# Side-chain swaps at a nanobody interface with Prp

## The starting design

The starting design was a 125-residue nanobody modelled against the ribosomal processing cysteine protease Prp from Erysipelotrichaceae. Its CDR2 loop and adjoining framework lay along a target strand and reached onto a neighbouring helix. All structures and effects on binding were computed, not measured, and reflect how a structure prediction model judged the interface.

Target sequence: MIHIAVNESNHRIVDLEIKGHAGSDVYGHDLVCAVVSGIGTGLCNALDELCGVKDIVVEEGHISIHIQHPSERTELILRTGLIQLQTAMEANRKFIIIKISEV

Starting nanobody: QVQLVESGGGSVQAGGSLRLSCAASGSTSSLKMMGWFRQAPGKEREGVAALDLKYGTEYYANSVKGRFTVSLDNAKNTVYLQMNSLKPEDTALYYCAASPVPSTGLGSEENYDYWGQGTQVTVSA

Modelled complex:
């Protein structure tokens, strides 16, 4: 199960975390992990290159993003990435869960 | 055209659990969001949890994060709120709400078109 947790403050994303694996010998589960990893790492690179976001951790089975100074630019990029992750979840509901909380 | 009926409220001691149900009837295929609000005495009604019916994204208020879970039974057109580790501060009238318009968050009262009558939850110390 891949767990995606998002925290919002004042209607802007301040944290996004991706944890876990689809983790199975079943054919096609590696593709779910590849899709989520591609979206997640692309999101991290976009935030770094376009907004200078440096509070990013990328490890095996774990991506973590923290936004110290939310802006229109970071929000647009993060919302785009979140929509892509939701799209992946719609096609793979057994393997992906997204939770969004206000902080 | 949509009717919402809550059930499952009651009294419980702190640390206990309750499961609220919201049965939807009528033109339910048009709905995009379903959620739970609560109103404690003397306070404004606040969003608690919501479910995006297209993607399955779950939304939570900070005060209930990790304790409450929203879920859907499509076959019964019923949304649930599983409430664990209840605190006296959770005492409120709980309302089910629904909208034909998707939301990017928990939403405010104005974002929801259909409302239930509410079910009381009381948590004693």

Residues are numbered sequentially along each chain, without an antibody numbering scheme. Binder Glu58 and Tyr60 paired backbone to backbone with target Ile98, Ile100 and Glu102, and both rested against target Lys99. Binder Thr57 and Tyr59 covered target Ile100, while framework Asn62 met target Val103 and framework Lys65 hydrogen-bonded to target Asn7. Toward the helix, binder Lys54, Tyr55 and Thr57 engaged target Gln86, Glu90 and Arg93.

## The strand contact and CDR3

The first mutant changed binder tyrosine 59 to arginine, and its predicted affinity was lower. The tyrosine ring had lain against target Ile100, whereas the mutant could not be placed reliably. A flexible, charged side chain was probably a poor partner for that hydrophobic surface.

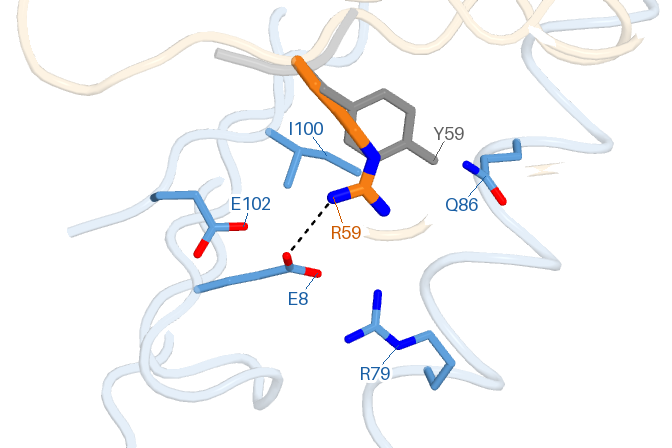
Binder tyrosine 59 to arginine is shown near target Arg79, Gln86, Ile100 and Glu102, with the old side chain gray, the new one orange and target residues blue. These views use one predicted model apiece and draw its polar contacts as dashes; the discussion ignores those that don't recur across predictions.

Swapping binder tyrosine 59 to valine together with threonine 104 to arginine was expected to enhance affinity. Val59 kept the nonpolar contact with target Ile100. Thr104 had only grazed the target, but Arg104 formed a salt bridge with target Glu75 and a hydrogen bond to the backbone of target His11, despite the like charge of target Arg79 nearby. Binder Leu106 also gained contact with target Glu102. The arginine's reach may have helped, although neither swap was tested alone. This mutant became the parent sequence, the best design so far and the basis for comparison.

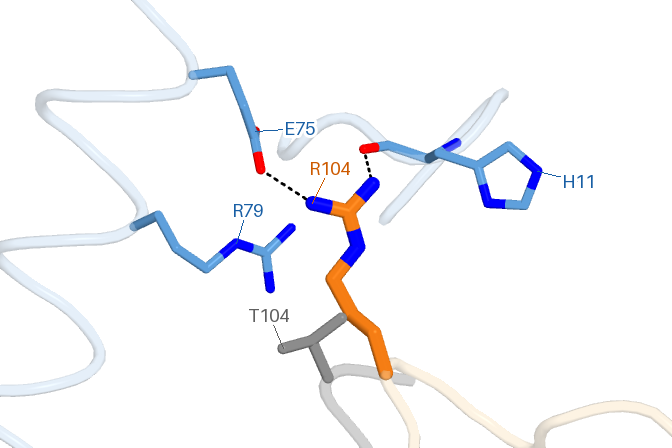
Binder threonine 104 to arginine is shown with target His11, Glu75 and Arg79.

## CDR2 beside the target helix

With binder lysine 54 changed to asparagine and valine 59 to methionine, the nanobody was far less likely to bind, by the model. Lys54 had bonded through its backbone to target Arg93, and Val59 had touched target Ile100. No dependable complex emerged, and the two effects could not be separated.

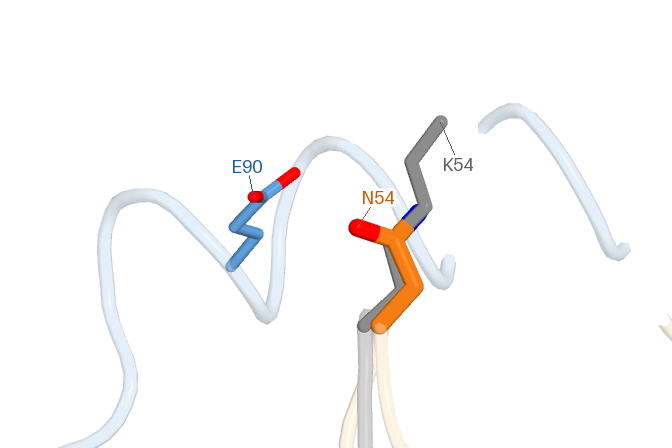
Binder lysine 54 to asparagine is shown beside target Glu90.

Changing binder tyrosine 55 to aspartate gave a much lower predicted affinity. The ring had rested on target Gln86 and Glu90, and the mutant had no well-defined placement. Trading that packing for a negative charge near Glu90 may have been costly in this particular parent sequence.

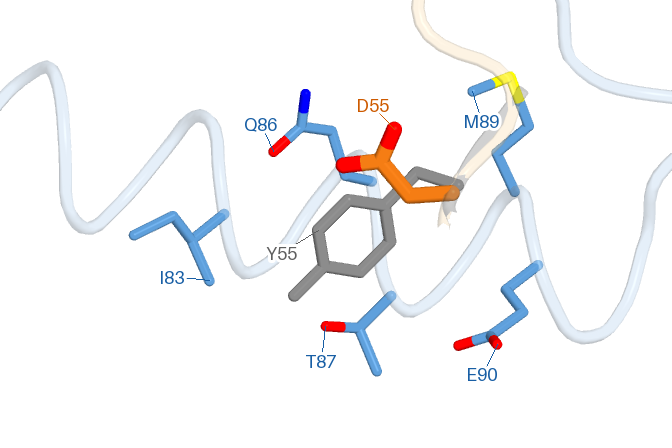
Binder tyrosine 55 to aspartate is laid onto the parent's pose, near target Gln86, Met89 and Glu90.

## Around target Ile100 and Glu75

The mutant carrying binder valine 59 to tryptophan and leucine 106 to isoleucine was expected to be a far weaker binder. The original residues had contacted target Ile100 and Glu102, respectively, and the new complex was uncertain. Either the bulky indole or branching next to the backbone could have disturbed the fit.

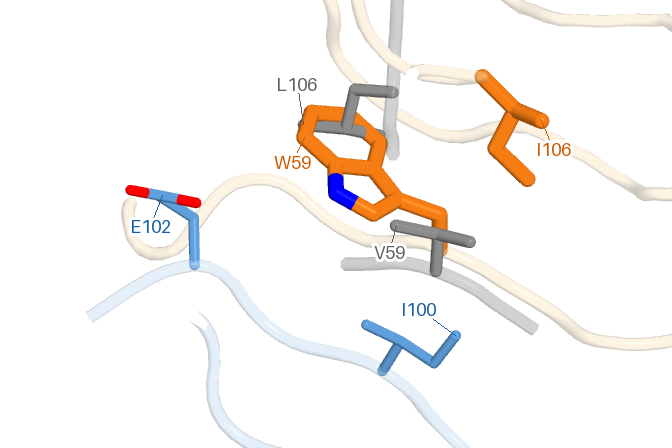
Binder valine 59 to tryptophan and leucine 106 to isoleucine are shown with target Ile100 and Glu102.

Swapping binder arginine 104 to glutamate was expected to reduce affinity sharply. Arginine had bonded to target His11 and Glu75, while the mutant found no convincing position. The reversed charge probably turned attraction to Glu75 into repulsion.

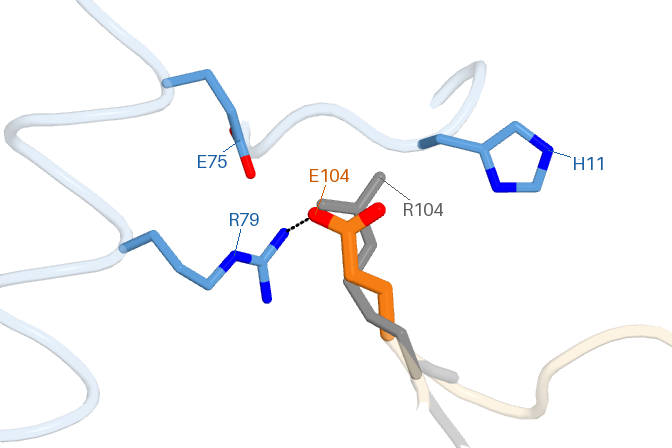
Binder arginine 104 to glutamate is shown with target His11, Glu75 and Arg79.

Binder glycine 56 to isoleucine, combined with threonine 57 to tyrosine, made binding far less likely by the model. Gly56 had brushed target Met89, and Thr57 had hydrogen-bonded to target Gln86 while touching Ile98 and Ile100. The mutant could not be docked with confidence, perhaps because this junction of helix and strand had little room for larger residues.

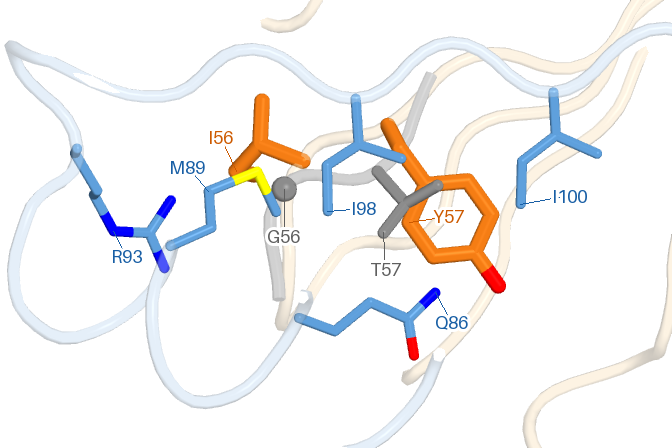
Binder glycine 56 to isoleucine and threonine 57 to tyrosine are shown with target Gln86, Met89, Ile98 and Ile100.

## Loop flanks and the CDR2 tip

Predicted affinity was higher after swapping binder leucine 53 to methionine and proline 100 to aspartate, and both were carried forward. Neither position touched the target consistently before or after, so the contacts did not explain the gain.

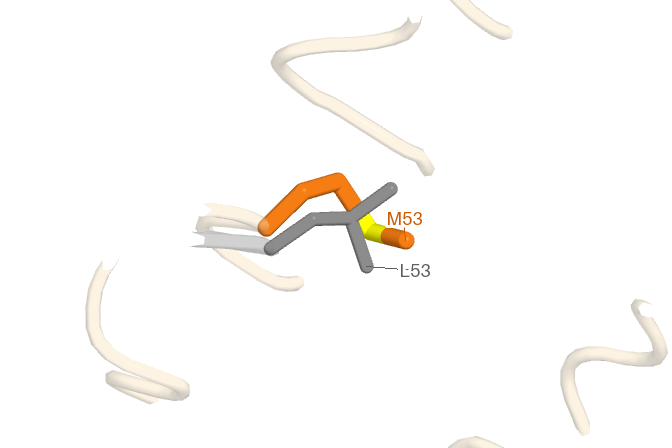
Binder leucine 53 to methionine is shown, with no target residue close enough to draw.

Changing binder tyrosine 55 to serine was expected to give a stronger binder, and the swap joined the parent sequence. Serine still touched target Gln86 but gave up the packing on target Glu90 and a backbone hydrogen bond to target Arg93. Binder Lys54 now lay against Glu90, suggesting that the smaller residue let the loop settle differently.

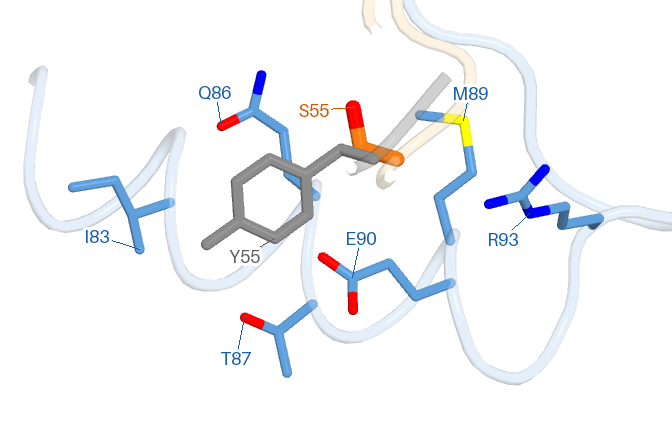
Binder tyrosine 55 to serine is shown near target Gln86, Glu90 and Arg93.

The next mutant took binder serine 55 to aspartate and valine 59 to tyrosine, and was more likely to bind, by the model. Both swaps were kept. Position 55 shifted from target Gln86 to Met89 and Glu90 and regained its backbone bond to Arg93. Tyr59 covered target Ile100, without valine's additional contact to Glu102. The gain came even though binder Arg104 lost its bonds to target His11 and Glu75, and binder Leu106 its bond to Glu102. Aspartate 55 had fared badly earlier, so its effect apparently depended on binder positions 53, 59 or 100, which now differed.

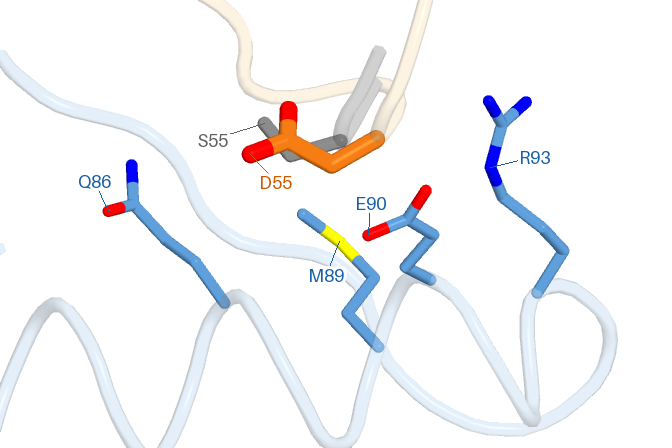
Binder serine 55 to aspartate is shown with target Gln86, Met89, Glu90 and Arg93.

## The periphery of the interface

Swapping binder methionine 53 to leucine and serine 99 to alanine left predicted affinity about the same, and the parent sequence was retained. Either hydrophobic residue at 53 only skimmed target Arg93, and position 99 made no lasting contact, consistent with a neutral result.

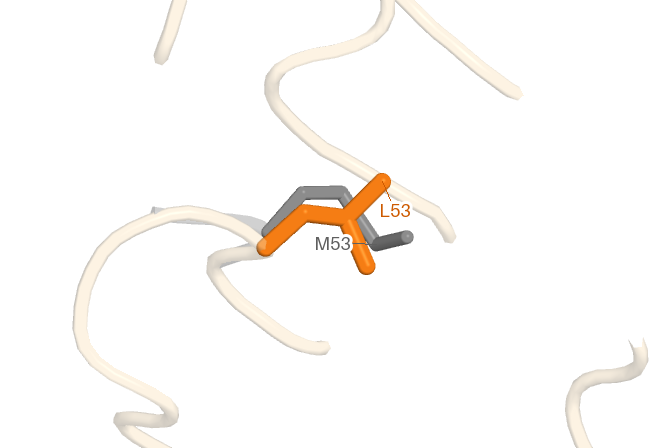
Binder methionine 53 to leucine is shown, with no target residue in drawing range.

Binder serine 103 to threonine, paired with glutamate 109 to isoleucine, was expected to reduce affinity greatly. Neither the old nor the new residues held a stable contact with the target, leaving the loss unexplained.

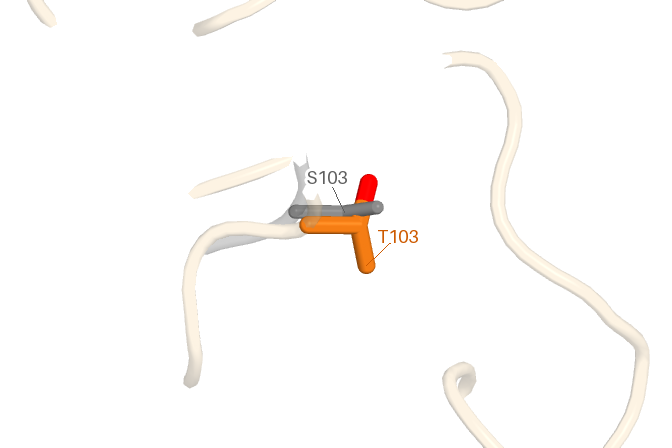
Binder serine 103 to threonine is shown, with the target too distant to draw.

Changing binder methionine 34 to valine in CDR1 and glycine 105 to serine in CDR3 gave higher predicted affinity, and both entered the parent sequence. Neither site engaged the target steadily in either design. An indirect effect on loop shape was possible, but the contacts offered no evidence for it.

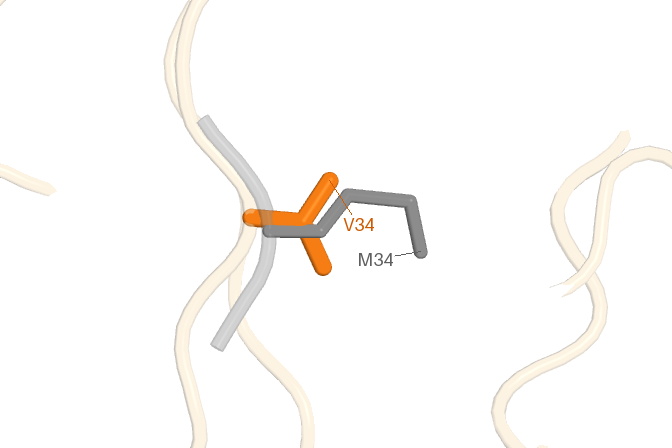
Binder methionine 34 to valine is shown, with no target residue near enough to include.

## Between the helix and the strand

With binder glycine 56 changed to tryptophan and glutamate 58 to tyrosine, the mutant was expected to be a much weaker binder. Gly56 had lightly touched target Met89, Arg93 and Ile98, while Glu58 had paired with the target strand and lain against its Lys99. No reliable complex was obtained. Crowding at 56 and loss of the acidic side chain at 58 were both plausible causes.

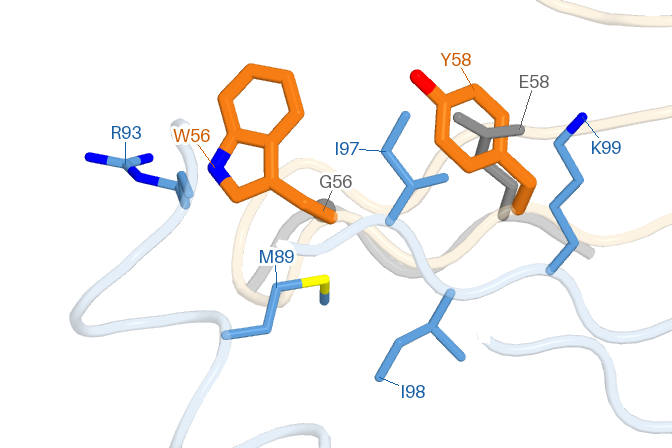
Binder glycine 56 to tryptophan and glutamate 58 to tyrosine are shown with target Met89, Arg93, Ile98 and Lys99.

Swapping binder aspartate 55 to tryptophan and arginine 104 to asparagine made predicted affinity far lower. Trp55 spread over target Gln86, Thr87 and Glu90 but lacked aspartate's Met89 contact and backbone bond to Arg93. Arg104 had by then been hydrogen-bonding to target Gln86, whereas the shorter Asn104 only grazed target Glu8 and Arg79. Binder Lys54 also lost its packing and salt bridge with target Glu90. The aromatic contact apparently could not offset these polar losses.

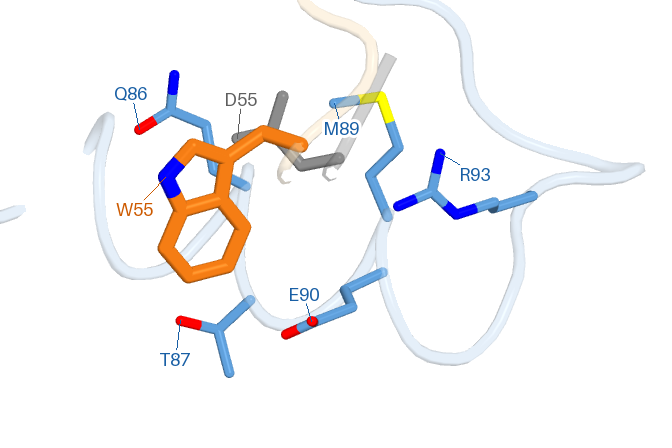
Binder aspartate 55 to tryptophan is shown near target Gln86, Thr87, Glu90 and Arg93.

The single swap of binder threonine 57 to isoleucine left the nanobody much less likely to bind, by the model. Threonine had hydrogen-bonded to target Gln86 and touched target Ile100, and the mutant's placement was uncertain. Isoleucine is similarly branched but larger and has no hydroxyl, which suggested that the hydrogen bond, the compact size or both mattered.

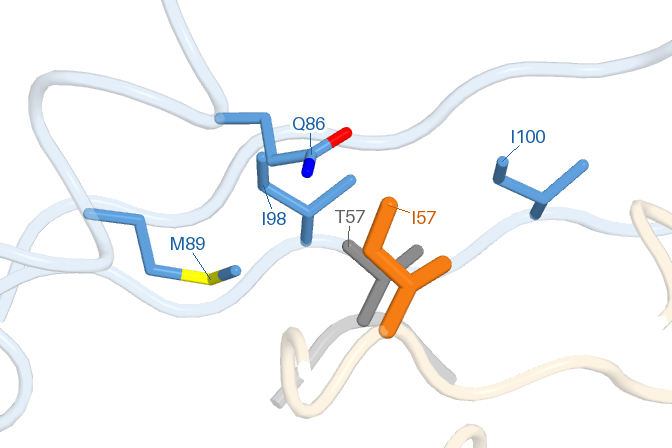
Binder threonine 57 to isoleucine is shown with target Gln86, Met89, Ile98 and Ile100.

Changing binder glutamate 58 to aspartate was expected to reduce affinity severely. Glu58 had formed backbone bonds with target Ile98 and Ile100 and rested on Lys99, but the mutant yielded no trustworthy pose. Charge alone was evidently insufficient. Aspartate is shorter and less suited to strands, and may have weakened both the packing and the pairing.

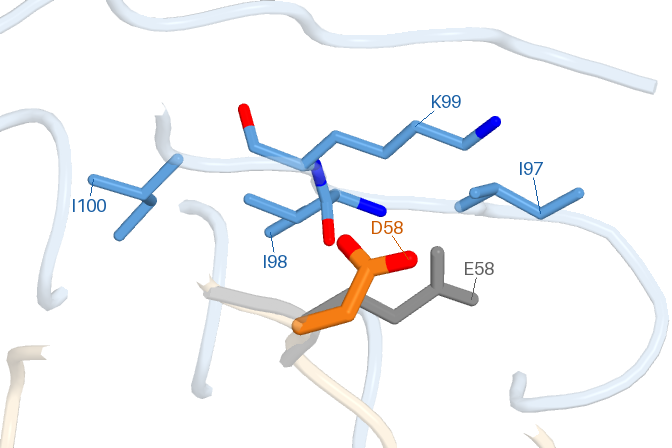
Binder glutamate 58 to aspartate is laid onto the parent's pose, beside target Ile97, Ile98, Lys99 and Ile100.

## The resulting design

The best design carried methionine 34 to valine, leucine 53 to methionine, tyrosine 55 to aspartate, proline 100 to aspartate, threonine 104 to arginine and glycine 105 to serine, with position 59 back at tyrosine. Its predicted affinity was far higher than that of the starting design, and its interface was modelled with confidence.

Final nanobody: QVQLVESGGGSVQAGGSLRLSCAASGSTSSLKMVGWFRQAPGKEREGVAALDMKDGTEYYANSVKGRFTVSLDNAKNTVYLQMNSLKPEDTALYYCAASDVPSRSLGSEENYDYWGQGTQVTVSA

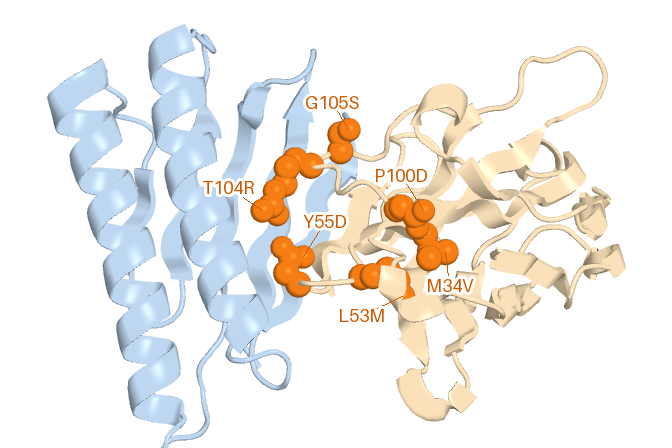
The whole final complex is shown with the target pale blue, the binder pale orange and side chains that differ from the start as orange spheres.

## What Prp wants from a binder

The predictions favored backbone pairing of binder Glu58 and Tyr60 with target Ile98, Ile100 and Glu102, flanked by framework Asn62 and Lys65. They preferred full-length glutamate at 58, a small hydroxyl-bearing threonine at 57 facing target Gln86, and tyrosine or valine at 59 over target Ile100.

At the helix, the favored arrangement set binder Lys54 against target Glu90, with a small polar residue at 55, although aspartate suited only the later sequence context. Binder position 104 did best with arginine, which could reach target Glu75 or Gln86.

The predictions argued against isoleucine at binder position 57, aspartate at 58, arginine at 59 and glutamate at 104. Bulky replacements for Gly56 and tryptophan at 55 or 59 also looked unfavorable, though these appeared only in paired swaps. Loop residues without steady target contacts moved predicted affinity in both directions and should not be assumed free to change.